User: The target is a G3E family GTPase from Nostocales.

Target sequence: MNIPKITVVAGLAGAGKTTWITQQIACSDNTTSNILYFSPGTGNVPIDQTRIKSEYPTVKVFGDGQEVEFLNQLSTADAVYIELGFYLELNAITPILDNLSYRAIAQGAAPYRNIAILPPHLQDYEYHTWAEEIKPGAAIDISITPTQLWRVPTTGQVIDEDSLHEFCYEITHGAYGQVSRAKAIFDVADGRSLYADFTLGVPATDC

Starting minibinder: QEKYIEIEIPKEELKKQKKKLKELYEELKKELKELKKKLKDEDPDDIKEIKNHIASIKLKLLIAKHFLKKD

The two are predicted to dock like this:
Amino acid sequence: MNIPKITVVAGLAGAGKTTWITQQIACSDNTTSNILYFSPGTGNVPIDQTRIKSEYPTVKVFGDGQEVEFLNQLSTADAVYIELGFYLELNAITPILDNLSYRAIAQGAAPYRNIAILPPHLQDYEYHTWAEEIKPGAAIDISITPTQLWRVPTTGQVIDEDSLHEFCYEITHGAYGQVSRAKAIFDVADGRSLYADFTLGVPATDC
Amino acid sequence: QEKYIEIEIPKEELKKQKKKLKELYEELKKELKELKKKLKDEDPDDIKEIKNHIASIKLKLLIAKHFLKKD
């Protein structure tokens, strides 16, 4: 029976959770190791899963509604990264986390690690008591008001890189309203896929 | 593979921006129409750049349309 190294990553939206995970995968033996990525609380079409799958095709990715499939793969995994969506109610994931803890303890292994990616100036947030380790993330403003999430299908749309930079500038400067967060993967005319990530008050990720 | 853009906007800002978004949408439609006329006139030195611009405007129209149809 194989007991994977399991890392649970939480933190504020835009703080750098997925980037931190990709750095861990990049530093690992990701071509011969069986790595799982599970992103609960990110919705039906999670961009973060697509980013991981594009950069590391051998990594198996799972999202909302794939919890059973994820659990069935654990016995063959060498490493597991679980990225908790910021708005995820912990009650929704607790049965899975309890199952993982039970398996580890029953086999005399260490339980999973809880890591939080948090802005350096934030204190006394609930993730400070939950996490074993706190990693410094982007310095974001946590006074963000309630938001509405929009998902716009862009399948089949191809854009040149200069136009993509212009679009990113327009989003960040109010052309489509006051945007607090945006994430996308764009197909570029030269055949690449480019990731864009914007959080109000944080410099945009290069497209 | 399916592609998306995810955008978060403060709920209060959607109502304030509705009129501006409708104006932007109509301007983009006009610009698209003008670019399609230019493509028909077949200036071969400009065809690739015109097609790139059309694709960019179509993407912006798609996004603006989704914003306008939500309450």
């Amino acid at each position: 029976m194989n007991i994977p190294k399991i890392t649970v990553v939480a933190g504020l939206a835009g703080a750098g959770k997925t980037t931190w995970i990709t750095q861990q995968i990049a530093c690992s033996d990701n071509t011969t190791s069986n790595i799982l990525y599970f992103s609960p609380g990110t919705g039906n079409v999670p961009i973060d899963q697509t980013r991981i799958k594009s950069e590391y095709p051998t990594v198996k990715v799972f999202g909302d509604g794939q919890e059973v499939e994820f659990l069935n793969q654990l016995s063959t995994a060498d490493a597991v990264y679980i990225e908790l969506g910021f708005y995820l109610e912990l009650n929704a994931i607790t049965p899975i986390l309890d199952n993982l803890s039970y398996r580890a303890i029953a086999q005399g292994a260490a339980p999973y690690r809880n890591i939080a990616i948090l802005p350096p100036h934030l204190q006394d947030y609930e993730y400070h008591t939950w996490a074993e380790e706190i990693k410094p993330g982007a310095a974001i403003d946590i006074s963000i008001t309630p938001t509405q999430l929009w998902r716009v299908p862009t399948t089949g749309q191809v854009i040149d890189e200069d136009s993509l930079h212009e679009f990113c500038y327009e989003i960040t400067h109010g052309a489509y309203g006051q945007v607090s967060r945006a994430k996308a993967i764009f197909d570029v005319a030269d055949g690449r896929s480019l990731y864009a990530d914007f959080t109000l008050g944080v410099p945009a990720t290069d497209c | 593979q399916e592609k998306y853009i995810e955008i978060e906007i403060p709920k209060e800002e959607l109502k304030k921006q509705k009129k501006k978004l409708k104006e932007l949408y109509e301007e983009l439609k006009k610009e698209l129409k003008e670019l399609k006329k230019k493509l028909k006139d077949e200036d071969p030195d400009d065809i690739k750049e015109i097609k790139n611009h059309i694709a960019s405007i179509k993407l912006k129209l798609l996004i603006a349309k989704h914003f306008l149809k939500k309450d």

All structures and binding effects here are plausible predictions, not measurements. What do the binder changes Q1H, K3H, Y4K and I5L do?

Model: Predicted affinity decreases. Originally, binder K3 forms a salt bridge with target D187, Y4 rests against target V45 and P153, and I5 against the target's V152, F167 and A184. The variant cannot be placed reliably, so the responsible change is unclear. The start remains the working design.

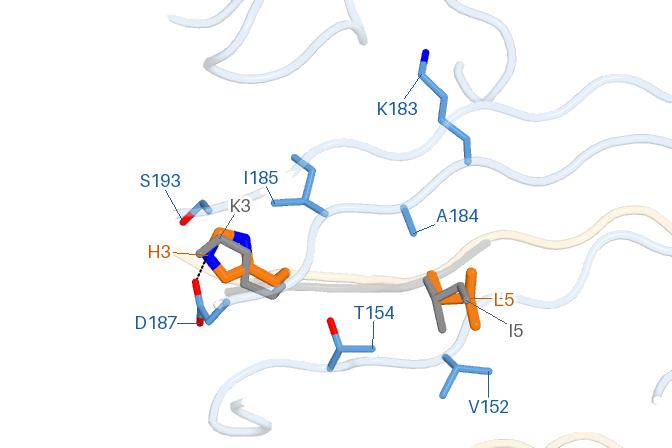
I5L and K3H near target V152, A184 and D187, with old side chains gray, new ones orange and target residues blue. In every panel, a dashed line is a polar contact in that particular model; the description keeps to bonds found in a majority of the models.

User: What about I9L, K58R, L59R and A64Q?

Model: This design ranks lower and is dropped. Binder I9 normally meets target V179, while L59, on the binder's second helix, touches target F186. Arginine may suit that nonpolar contact poorly, though there is no dependable structure to check.

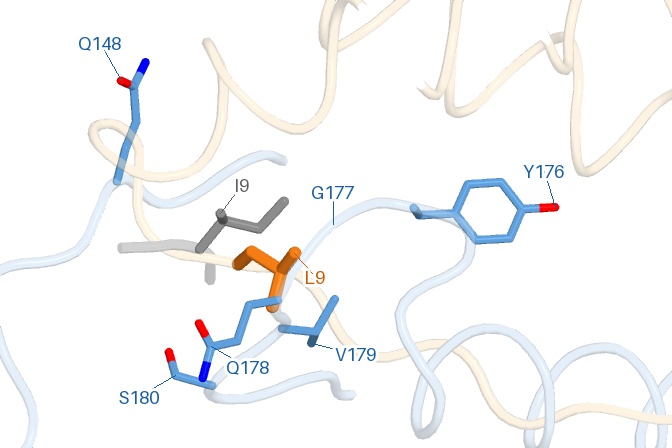
I9L laid onto the earlier pose, near target Q148 and V179.

User: And I7V, S56N and L62M?

Model: That design is less likely to bind, by the model, so the start stays. Binder I7 and L62 originally contact target V179 and V152 respectively, and S56 only grazes the target. The new binding geometry is uncertain, and the old contacts don't explain the loss.

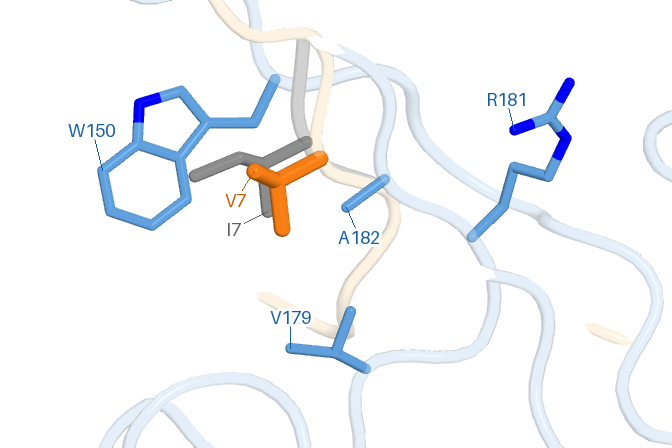
I7V beside target W150 and V179.

User: How do Q1T, E8Y, K58L and K60Y fare?

Model: Together they are predicted to be damaging and are not kept. They replace binder E8, which hydrogen-bonds to target T147, and binder K60, which forms salt bridges with target E166 and E170. Without a trustworthy pose, no single change can be blamed.

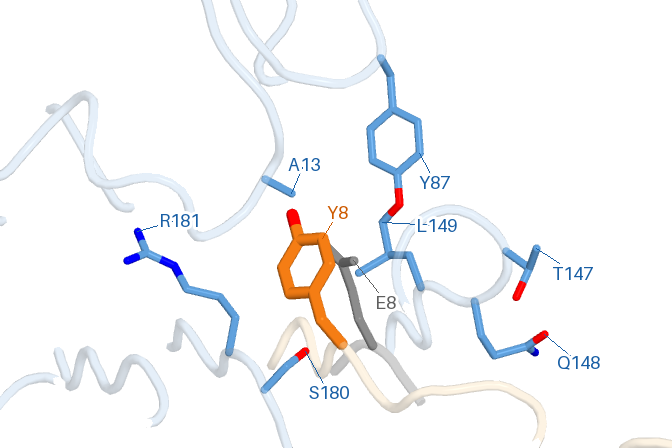
E8Y near target T147, L149 and R181.

User: What happens with Y4F, I5M, Q17N and E23K?

Model: Predicted affinity increases greatly, making this the working design. On the binder's strand, M5 keeps the backbone bond to target V152 and now reaches target F186 alongside F167 and A184. Flexible methionine may fill this hydrophobic patch better, although its effect isn't isolated. Binder F4 and N17 retain their predecessors' contacts, K23 has no lasting one, and E13 gains a hydrogen bond to the backbone of target Q178.

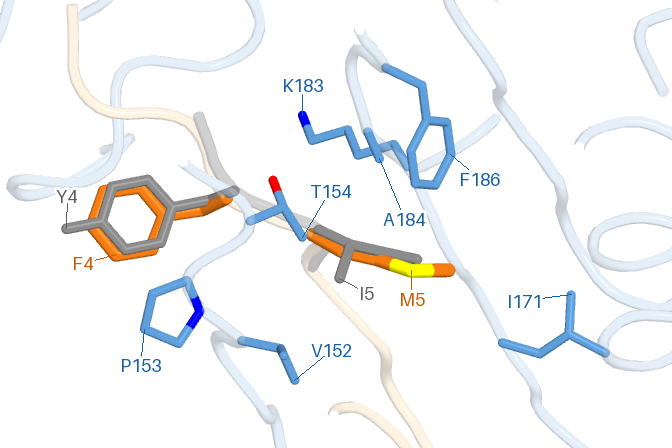
I5M and Y4F among target V152, P153, A184 and F186.

User: From there, what about Q1Y, E8S, E13Q and L59Q?

Model: The design ranks far lower and is discarded. In the working design, binder E8 lies along target L149 and R181, and binder L59 against target F167 and F186. Short serine and polar glutamine could weaken that packing, but the variant's placement is unresolved.

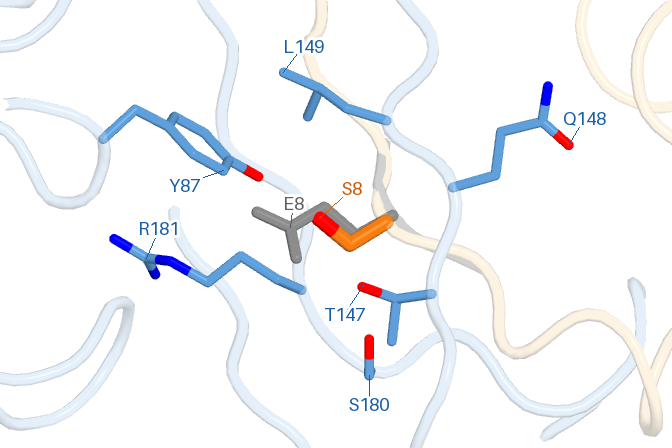
E8S near target L149, S180 and R181.

User: And I9S, K60D and F67Y?

Model: Predicted affinity decreases sharply, so none carries forward. No reliable complex emerges, but K60D would turn a salt bridge with target E170 into likely repulsion. Serine would also offer less surface than binder I9 to target G177, Q178 and V179.

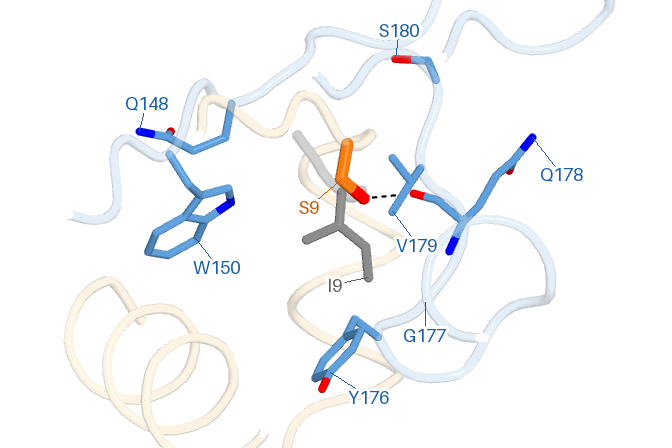
I9S beside target G177, Q178 and V179.

User: What do F4Y, E6D, I9T and N17Q do?

Model: They are predicted to be tolerated, with no clear gain, so the working design stands. Binder D6 lacks the salt bridge to target R151, and binder T9 trades packing for a hydrogen bond to target Q178's backbone. Binder Q17 bonds to the backbone of target Y176 and Q178. Gains and losses may cancel.

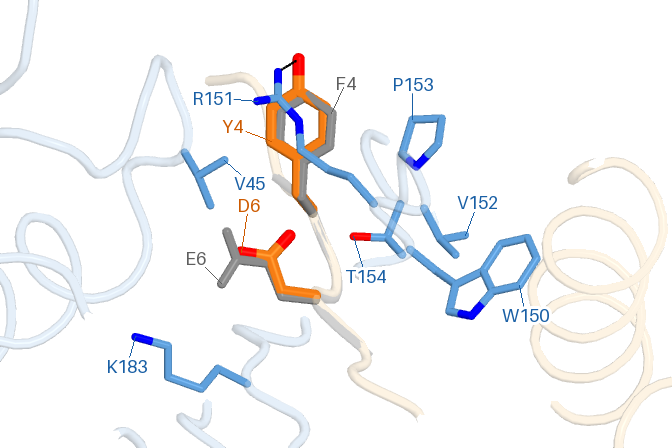
F4Y and E6D near target R151, P153 and K183.

User: How about K11A, E13A, L21A and H66F?

Model: This ranks about the same and is not adopted. The binder's alanines give up a hydrogen bond to target Q178 and contact with target Y176. Binder F66 spreads across target W150 through P153, perhaps compensating.

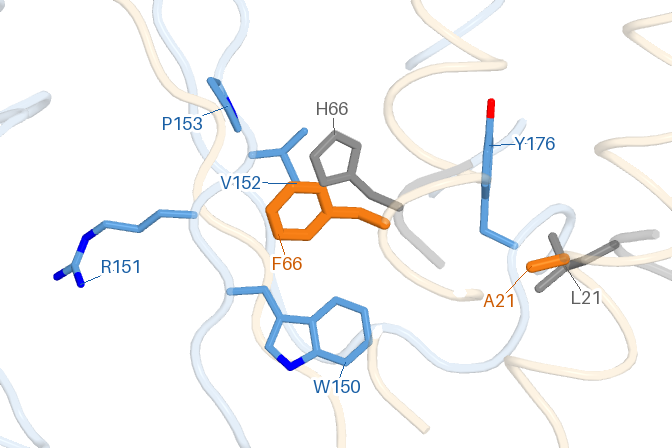
H66F and L21A with target W150, P153 and Y176.

User: And E2K, K3N, E8M and P10H?

Model: Predicted affinity holds roughly steady, leaving the working design in place. Binder N3 swaps the salt bridge with target D187 for a hydrogen bond, M8 adds contact with target A13 and Y87, and H10 reaches target I144 and T145. Backbone bonds at binder positions 3 and 8 survive, which may explain the tolerance.

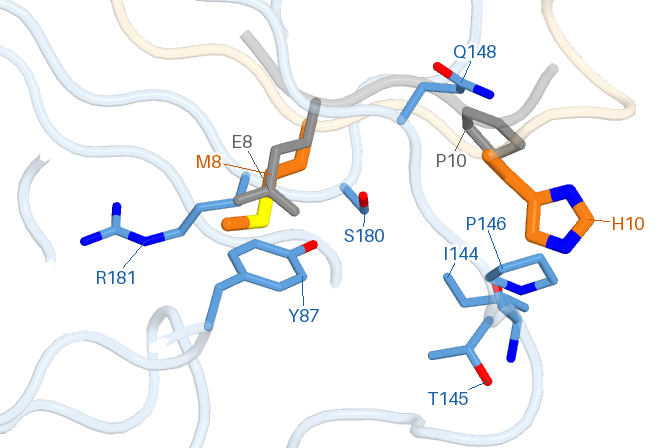
E8M and P10H near target Y87, I144, T145 and R181.

User: What comes of L21N, I63V and H66T?

Model: The design is more likely to bind, by the model, and becomes the working design. N21, on the binder's first helix, still touches target Y176 and adds a hydrogen bond to its backbone, while binder K20 gains one to target A175's backbone. Polar side chains may suit this loop's available backbone groups. Binder V63 keeps the same partners, and T66 meets target W150 and V152. The credit cannot be divided among them.

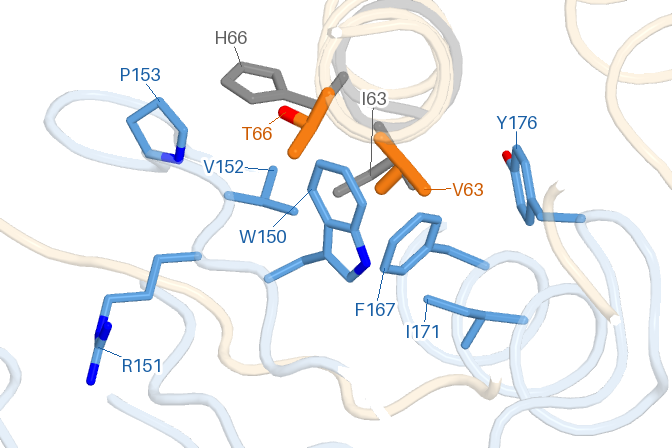
I63V and H66T against target W150, V152, F167 and Y176.

User: What about F4Y, E8H, K60Y and L62K?

Model: This combination is predicted to be advantageous, and all four carry forward. Binder Y60 loses the salt bridge with target E170 but lies against it and target F167, gaining a backbone-mediated hydrogen bond with target Y176. Binder K62 hydrogen-bonds to target Q157, Y4 regains a backbone bond to target T154, and H8 preserves the strand pairing. K60Y also appears in an earlier, lower-ranked design, so the surrounding sequence seems to matter.

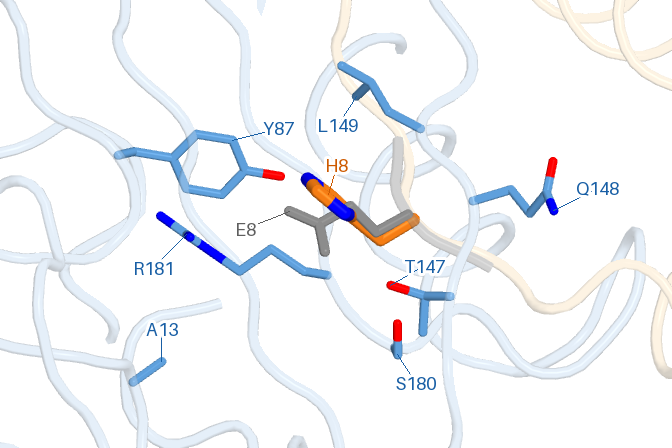
E8H beside target L149, S180 and R181.

User: How do Q1S, K11T and N52D fare?

Model: The design is about as likely to bind, by the model, and is set aside. Binder T11 gains a hydrogen bond to target Q148, while binder D52 brings negative charge close to target D160, possibly offsetting it.

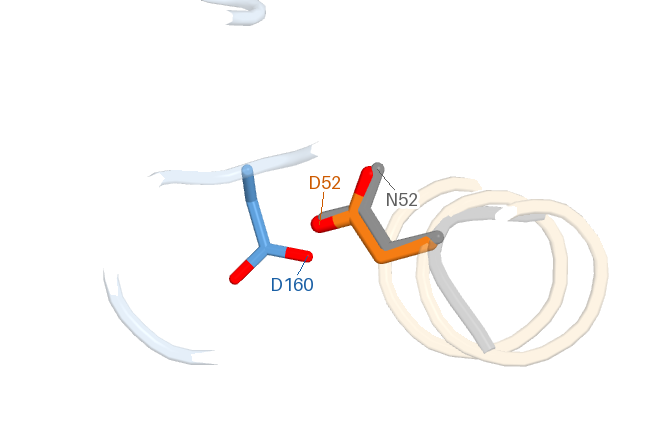
N52D beside target D160, with the old binder laid onto the new pose.

User: And E6D, I7V and K11T?

Model: They are predicted to be tolerated, ranking about level, so the working design stays. Binder D6 forms a salt bridge with target R151 here, whereas the smaller binder V7 keeps target V179 but loses V152 and I171. Charge attraction may balance the thinner packing.

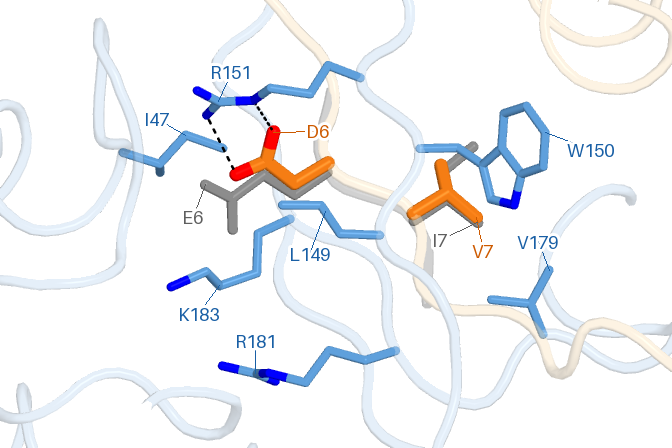
E6D and I7V near target R151 and V179, with the old binder laid onto the new pose.

User: What do M5P, A55M, L59F and F67Y do?

Model: They are predicted to be severely damaging and are dropped. Binder M5 pairs with the backbone of target V152 and nestles among target F167, I171, A184 and F186. Proline lacks a backbone NH and methionine's reach, so it could disrupt both roles. That is an inference, since the pose is uncertain and other changes accompany it.

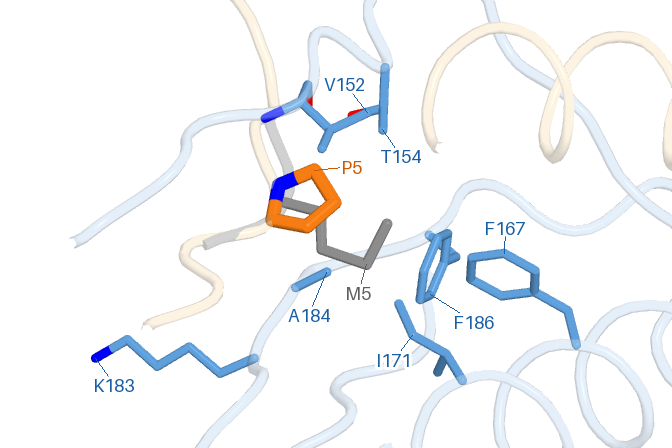
M5P laid onto the earlier pose, near target V152, F167 and F186.

User: Which design is best overall?

Model: The working design that emerges from F4Y, E8H, K60Y and L62K, which ranks far higher than the start. Its net changes are I5M, E8H, Q17N, L21N, E23K, K60Y, L62K, I63V and H66T.

Final sequence: QEKYMEIHIPKEELKKNKKKNKKLYEELKKELKELKKKLKDEDPDDIKEIKNHIASIKLYLKVAKTFLKKD

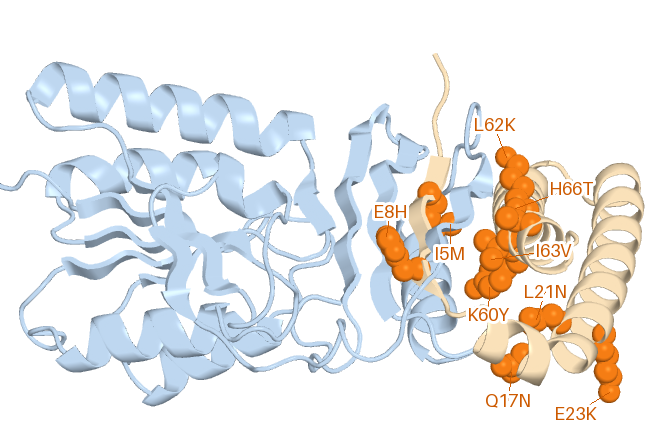
The whole final complex, with the target pale blue, the binder pale orange and side chains that differ from the start as orange spheres.

User: What does this target want from a binder?

Model: The predictions favor an extended stretch at binder positions 3 to 9, hydrogen-bonded through its backbone to target Q148 through T155 and S180 through K183. They favor methionine at binder position 5 and branched nonpolar residues at 7 and 9, though threonine is tolerated at 9. An aromatic ring suits position 4, while 8 accepts glutamate, methionine or histidine.

On the binder's second helix, they favor L59, Y60, V63 and F67 covering the target's aromatic W150, F167, Y176 and F186, with binder K62 bonding to target Q157. On the first helix, polar E13, K20 and N21 suit the backbone of the target's G174 to Q178 loop.

The predictions disfavor designs with proline in the binder's strand, serine at 8 or 9, polar residues at 59, or aspartate at 60 facing target E170. Because the changes all come in groups, each single-position preference remains an inference.